User: Which surface does this 91-residue minibinder cover on its target, a DUF5830 family protein from Natronomonas?

Target: MDESENPVELGVQLLARLEDAELALPDVIDRIETITTHPETTRAILEEAEKRGHITREGDTVKPAGGQFLSFESEVVSREGDFECRRCGASISTGYFMKLEAGEHGPFGSSCIRKVTGRE

Starting binder: MKLKKIKLYLDSSDDETLTISPDDEEFKEILEALDSGKAEQVDGNPNIYRFKWFIEDDGTKTKYYYRVYPDKDKETATVDIFHLSSEKLKR

In silico complex, binder last:
């Protein structure tokens, strides 16, 4: 299958791995925007992640379920190249990618992949 | 902001959008919210703005969250509106 085939599933899996105890809805959407800025897709990600129990919304606060954090040693790979970080747009020579079930998500700089997952 | 057109994505889940112009009240309200200084730029993506908005109607206070995605020419923007909560303020 095409590695870009299912941005909704990719987003849901990202939200399943968040390490934050809670965060504001705007911050969750910032992380989804590393995958998509299409409003319909963003809404589908939020709805499906909540339906599956990966997140809970309480007003403007989102609480990830937790307990499924990425292993940076086994579920993150780095590659050398000429990339733009999907979070901040900076040019980077080492790109970090999350290995999610739906596909790889990246590239990110090393600090940005920590911020996107809530490890930072 | 010199917007001439806004594409709205509303909280209803249809795949259709509304296109509004400066003559529409919703356009003026969004532009006023942007111009009032309430809007924040998104960290790492300064072209995107975000803000919250409260509307009271018939004793109900509804809280919305707006994200604004201006096009490169800054004459058109896409606005995504999320419903956050509704609360009855009185009896």
């Amino acid at each position: 299958m095409d590695e870009s085939e299912n941005p909704v599933e990719l987003g849901v899996q990202l939200l399943a791995r968040l390490e934050d105890a809670e965060l504001a809805l705007p911050d969750v959407i910032d992380r989804i925007e590393t995958i998509t800025t299409h409003p319909e897709t963003t809404r589908a990600i939020l709805e499906e992640a909540e339906k599956r129990g990966h997140i809970t919304r309480e007003g403007d606060t989102v609480k990830p379920a937790g307990g499924q954090f990425l292993s940076f040693e086994s579920e993150v790979v780095s590659r050398e190249g000429d990339f733009e970080c999907r979070r901040c747009g900076a040019s980077i020579s080492t790109g970090y990618f999350m290995k999610l079930e739906a596909g790889e998500h990246g590239p990110f700089g090393s600090s940005c992949i920590r911020k996107v997952t809530g490890r930072e | 902001m010199k917007l001439k057109k806004i594409k709205l994505y509303l909280d209803s889940s249809d795949d259709e959008t509304l296109t509004i112009s400066p003559d529409d009240e919703e356009f003026k309200e969004i532009l006023e919210a942007l111009d009032s200084g309430k809007a924040e730029q998104v960290d790492g993506n300064p072209n995107i703005y975000r803000f919250k908005w409260f509307i009271e109607d018939d004793g109900t206070k509804t809280k919305y969250y707006y994200r604004v995605y201006p096009d490169k020419d800054k004459e058109t923007a896409t606005v995504d509106i999320f419903h956050l909560s509704s609360e009855k303020l009185k009896r």

Expert: The binder's strands cover a mostly helical surface. There the target offers nonpolar Pro26, Ile29 and Pro39, acidic Asp30, Glu33 and Asp60, and basic Arg43 and Arg57. All structures and binding outcomes here are computed, not measured.

User: In the first round, which way does the binder swap Leu84 to Lys shift affinity?

Expert: Sharply downward, by prediction. Leu84, on the last strand, rests against target Asp60. Lysine could in principle pair with that acid, but the variant has no reliable docking, suggesting that nonpolar packing matters more here.

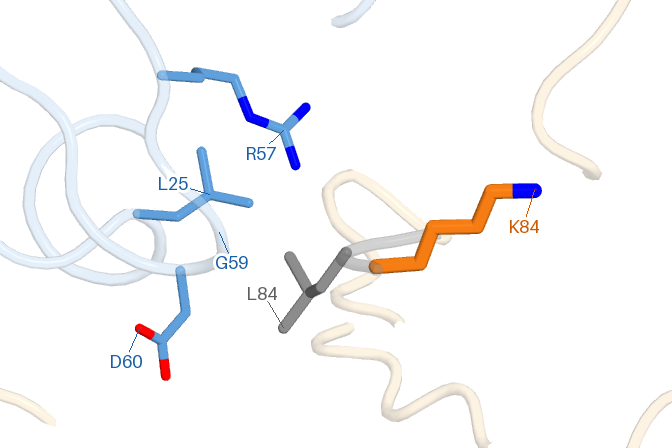
Leu84 to Lys overlaid on the earlier pose, with the old side chain gray, the new orange, and target Leu25, Arg57, Gly59 and Asp60 blue. Only one of the repeated predictions is pictured each time, with dashes for its possible hydrogen bonds; the discussion ignores those that don't recur across predictions.

User: Is my colleague right that Asp14 to Lys with His83 to Gln weakens binding?

Expert: No, predicted binding is comparable, so the starting design stays. Loop position 14 has no lasting contact either way. Position 83 bonds to target Arg57 through its backbone, which glutamine also supplies.

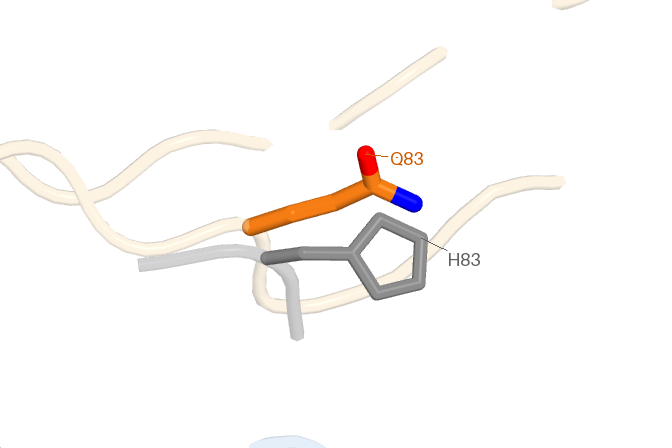
His83 to Gln, with no target residue near enough to draw.

User: With Tyr69 to Asn, would the complex be more or less stable?

Expert: Far less stable in the model. Tyr69, on the fourth strand, hydrogen-bonds to target Glu33 and lies against it and Thr37. Asparagine is probably too short to do both, and the variant's placement is uncertain.

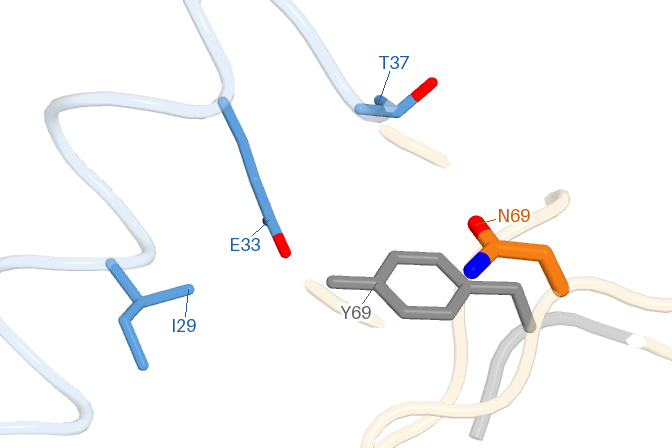
Tyr69 to Asn beside target Ile29, Glu33 and Thr37.

User: Predict how Arg67 to Ile shifts affinity.

Expert: Downward; it likely drops. On the same strand, Arg67 leans on target Ile29 and forms salt bridges with Asp30 and Glu33. Isoleucine cannot pair with those acids, which may explain why no dependable complex emerges.

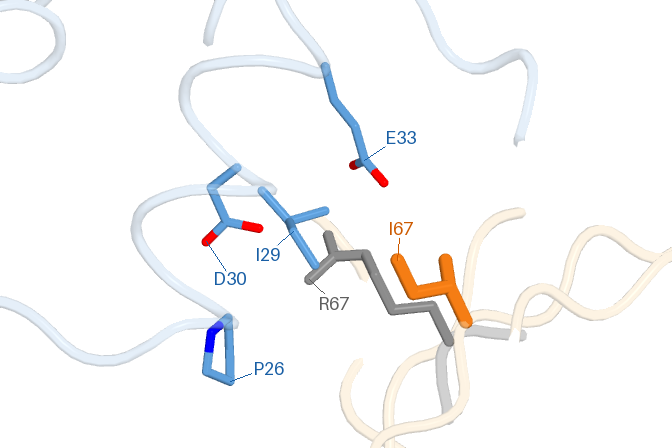
Arg67 to Ile beside target Ile29, Asp30 and Glu33.

User: My colleague thinks Asp11 to Glu with Ser36 to Thr binds more poorly. Do you agree?

Expert: No, it is predicted to bind more strongly and becomes the running best. Loop residue Asp11 pairs with target Arg43; the longer glutamate lies along Arg43 and pairs with Arg57. Helix position 36 makes no steady contact, so reach is the likelier cause, though neither swap is isolated.

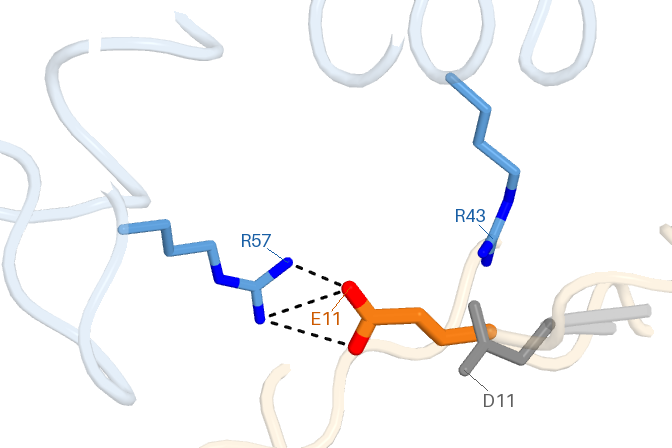
Asp11 to Glu beside target Arg43 and Arg57.

User: Would Asp80 to Asn make the complex more or less stable?

Expert: More stable, as modelled, and the swap is kept. This last-strand residue trades a salt bridge with target Arg43 for packing against it and a hydrogen bond to the target's Pro39 backbone. An amide can donate that bond and a carboxylate cannot, which plausibly explains the gain.

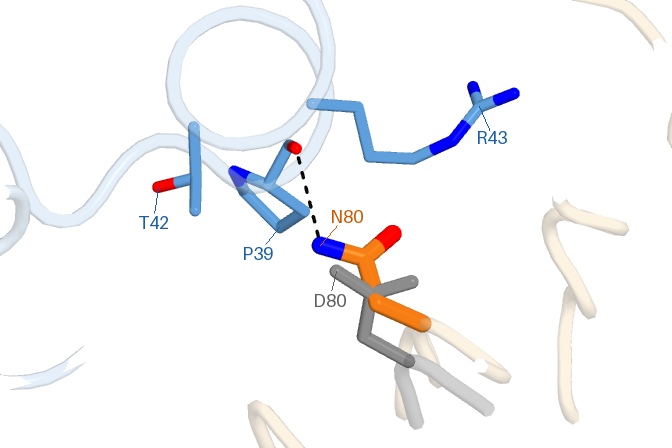
Asp80 to Asn beside target Pro39, Thr42 and Arg43.

User: Which way do Asp14 to Gly, Lys52 to Tyr and Phe82 to Tyr move affinity?

Expert: Upward; it likely rises, and all three carry forward. Position 14 still has no steady partner, while strand residue 52 now grazes target Pro26. On the last strand, Tyr82 covers target Leu25, Ile29 and Leu46, as phenylalanine does. Binder Lys63 gains a salt bridge to target Asp60, but no single swap can take credit.

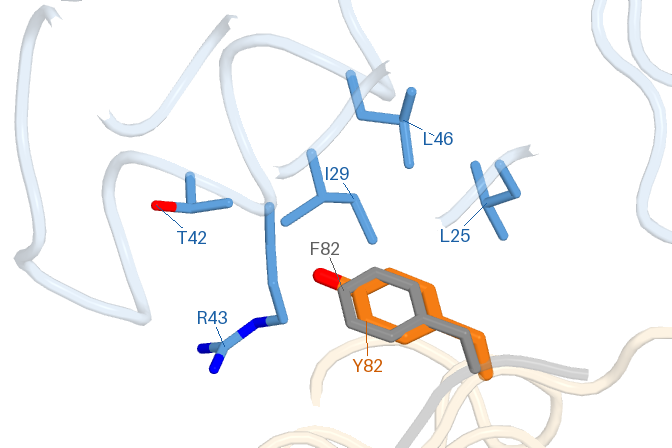
Phe82 to Tyr beside target Leu25, Ile29 and Leu46.

User: Does Leu31 to Val with Tyr82 to Phe bind more poorly, as my colleague suspects?

Expert: Yes, the prediction agrees. Helix position 31 stays off the interface, while Phe82 loses target Leu46. The hydroxyl may help seat the ring, though valine could also disturb the binder's helix.

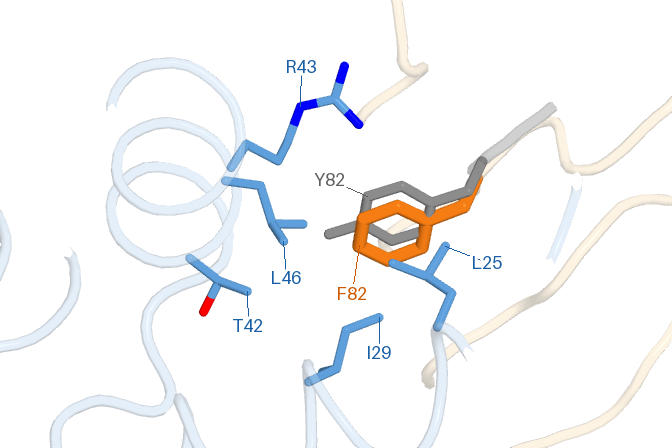
Tyr82 to Phe beside target Leu25, Ile29 and Leu46.

User: If Glu25 to Pro goes in, how stable is the complex?

Expert: About equally stable, by prediction, and the swap is not kept. Neither residue at this helix position holds a contact with the target.

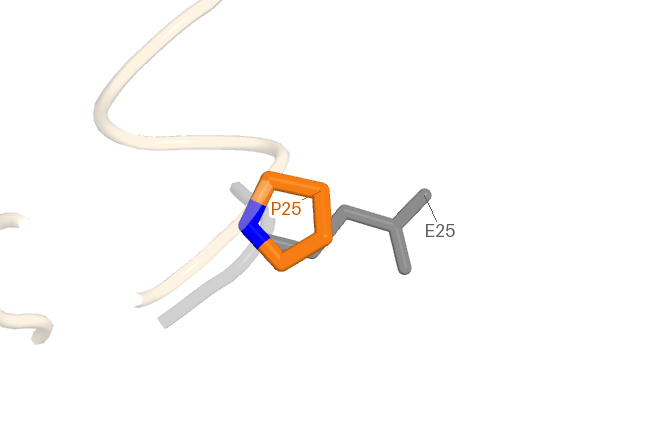
Glu25 to Pro, with no target residue near enough to draw.

User: Where does affinity go with Asp43 to Gly and Tyr82 to Phe?

Expert: It likely falls steeply. The binder's loop residue 43 loses a faint contact with target Arg87, and Phe82 again loses target Leu46. Glycine may also loosen the loop, but the effects cannot be separated.

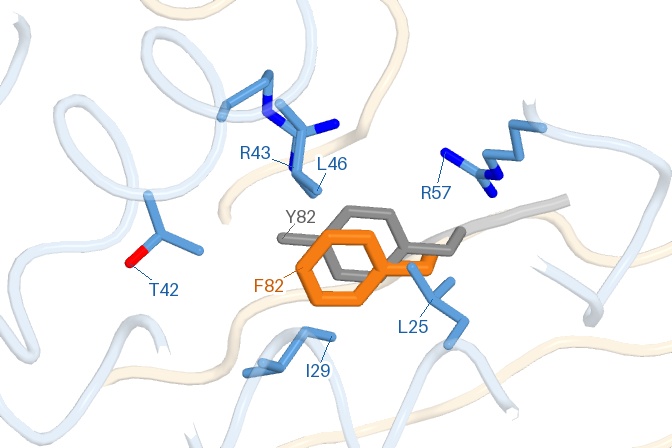
Tyr82 to Phe beside target Leu25, Ile29, Leu46 and Arg57.

User: My colleague expects Val42 to Ile with Asn80 to Tyr to weaken binding. Is that so?

Expert: Yes, predicted binding is much weaker. Loop position 42 only skims the target either way. Tyr80 lies against target Pro39 and Arg43 but lacks asparagine's hydrogen bonds to them, probably the larger cost.

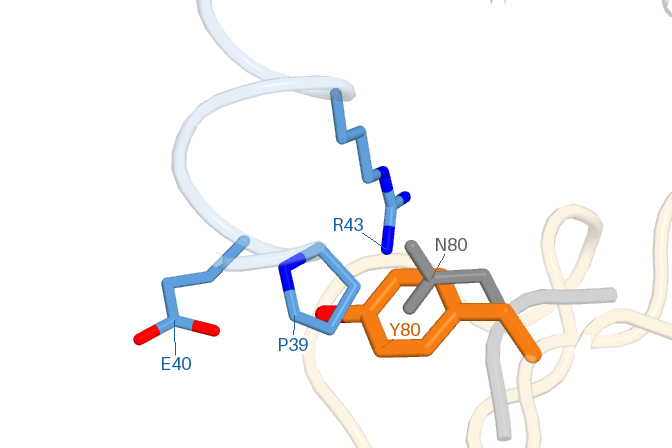
Asn80 to Tyr beside target Pro39, Glu40 and Arg43.

User: Would Asp43 to Gly, Phe54 to Ser and Tyr82 to Phe leave the complex more or less stable?

Expert: Less stable, as computed. Position 43 still grazes target Arg87, strand position 54 has no steady partner, and Phe82 keeps the ring's contacts. Binder Lys63 loses its bridge to target Asp60. The contacts do not explain why the drop is milder with Ser54 included.

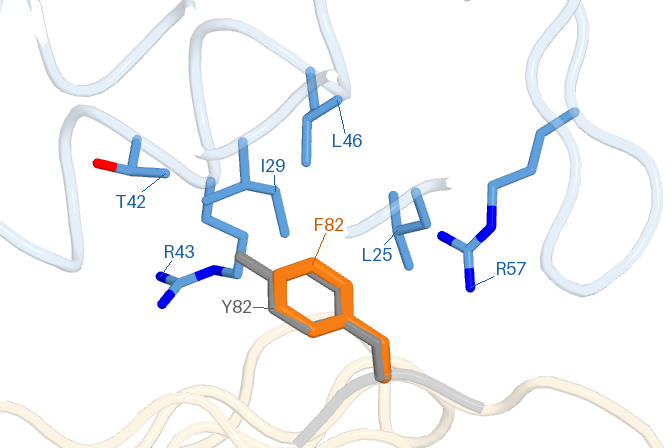
Tyr82 to Phe beside target Leu25, Ile29, Arg43 and Leu46.

User: Predict the shift in affinity for Tyr9 to Gln with Gly44 to Ile.

Expert: Neither direction; it is likely unchanged, and the running best stands. First-strand position 9 exchanges packing against target Arg43 for a backbone hydrogen bond to it. Loop residue Ile44 settles against target Arg87, which glycine only brushes, with no net benefit.

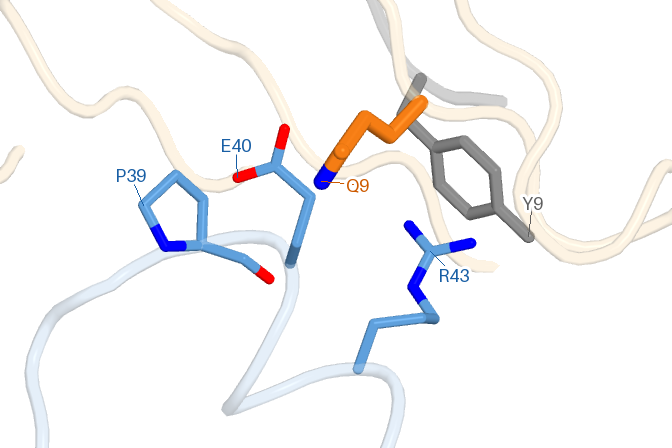
Tyr9 to Gln beside target Pro39, Glu40 and Arg43.

User: Is Tyr9 to His with Glu11 to Met a poorer binder, as my colleague thinks?

Expert: Yes, according to the model. Position 9 shifts from target Arg43 to Pro39. Met11 touches target Pro39, Thr42 and Arg43 but gives up the Arg57 salt bridge, and the added packing apparently does not compensate.

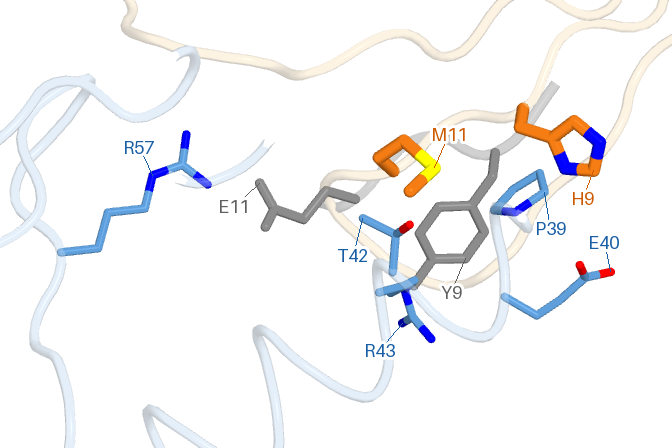
Tyr9 to His and Glu11 to Met beside target Pro39, Arg43 and Arg57.

User: Does Asn45 to Arg make the complex more or less stable?

Expert: Less stable, by prediction. Loop residue Asn45 skims target Glu33 and Thr37, whereas arginine hydrogen-bonds to the target backbone at Glu33 and Arg86. These contacts do not explain the loss.

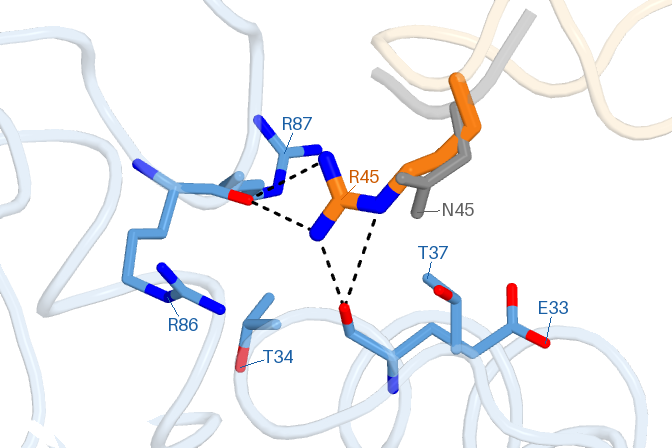
Asn45 to Arg beside target Glu33, Thr37 and Arg86.

User: Which way does Ile48 to Thr shift affinity?

Expert: Downward, with a large drop expected. Loop residue Ile48 rests on target Thr37; the smaller, more polar threonine does not. Binder Tyr69 and Asn80 also lose contacts with target Pro39, so isoleucine may brace this whole patch.

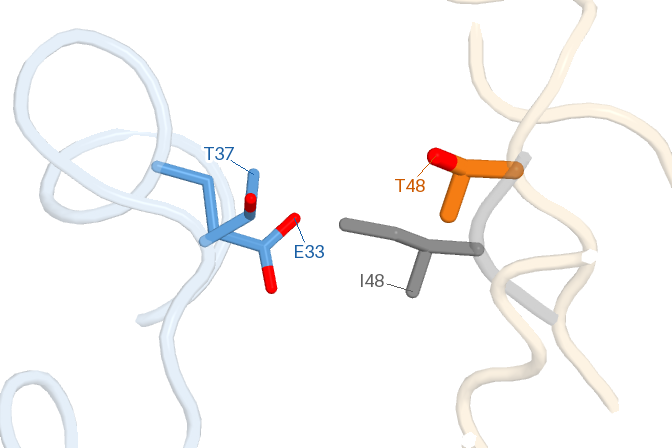
Ile48 to Thr beside target Glu33 and Thr37.

User: My colleague says Lys63 to Gln with Arg67 to Met weakens binding. Your opinion?

Expert: Yes, modelled binding is weaker. These fourth-strand swaps remove salt bridges to target Asp60, Asp30 and Glu33. Methionine still touches target Ile29, which points to lost charge pairing as the cause.

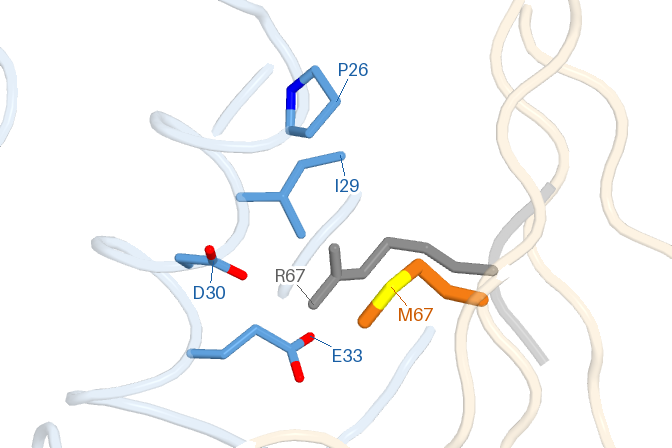
Arg67 to Met beside target Ile29, Asp30 and Glu33.

User: With Asn45 to Arg and Tyr69 to Ile, is the complex more or less stable?

Expert: Far less stable in the prediction. Arg45 again bonds to the target's Glu33 backbone, but Ile69 loses tyrosine's hydrogen bond to Glu33 and its contact with target Pro39. Arg45 alone costs less, so losing the ring probably adds to the damage.

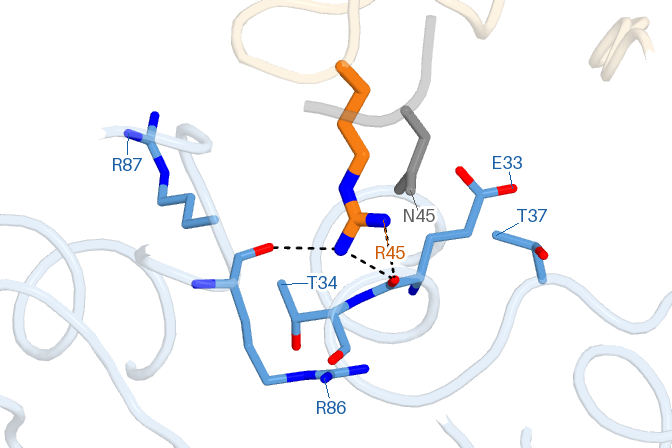
Asn45 to Arg beside target Glu33, Thr34 and Thr37.

User: Predict the effect of Tyr9 to Phe with Asn80 to Asp on affinity.

Expert: It likely drops sharply. Phe9 loses contact with target Arg43. Asp80 forms a salt bridge to that arginine but cannot donate to the target's Pro39 backbone, and binder Glu11 loses target Arg57. This fits the earlier preference for asparagine, though both swaps may contribute.

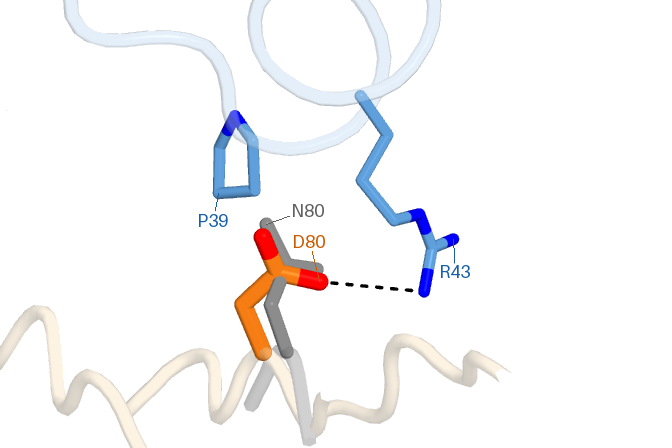
Asn80 to Asp beside target Pro39 and Arg43.

User: Which design is best overall?

Expert: The running best from round seven, predicted to bind far better than the start. It carries Asp11 to Glu, Asp14 to Gly, Ser36 to Thr, Lys52 to Tyr, Asp80 to Asn and Phe82 to Tyr.

Final binder: MKLKKIKLYLESSGDETLTISPDDEEFKEILEALDTGKAEQVDGNPNIYRFYWFIEDDGTKTKYYYRVYPDKDKETATVNIYHLSSEKLKR

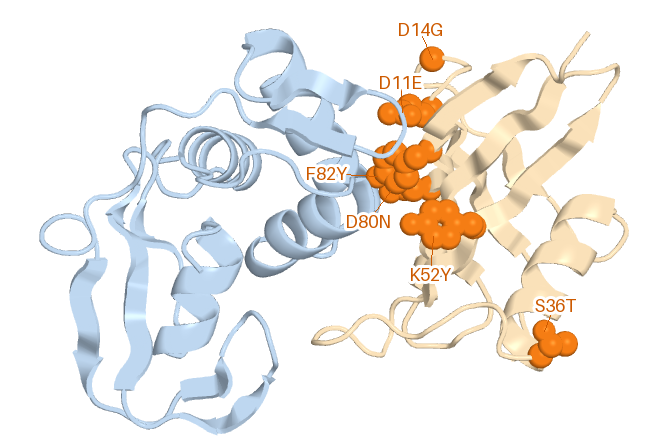
The final complex, with the target pale blue, the binder pale orange and changed side chains as orange spheres.

User: What does this target want from a binder?

Expert: The predictions favor nonpolar packing combined with matched charges. For packing, they favor Tyr82 over target Leu25, Ile29 and Leu46, Leu84 against target Leu25 and Asp60, and Ile48 on target Thr37. Binder Tyr65, never varied, covers target Pro26 and Ile29.

For charge, they favor Arg67 facing target Asp30 and Glu33 and, less certainly, Lys63 facing target Asp60 and Glu11 reaching target Arg57. For hydrogen bonds, they favor Tyr69 donating to target Glu33 and a neutral amide, Asn80, donating to the target's Pro39 backbone.

They disfavor lysine at binder position 84, smaller residues at 48 or 69, an uncharged 67 and arginine at 45. Aspartate at 80 fares worse too, as do the combinations containing tyrosine at 80 or a return to phenylalanine at 82.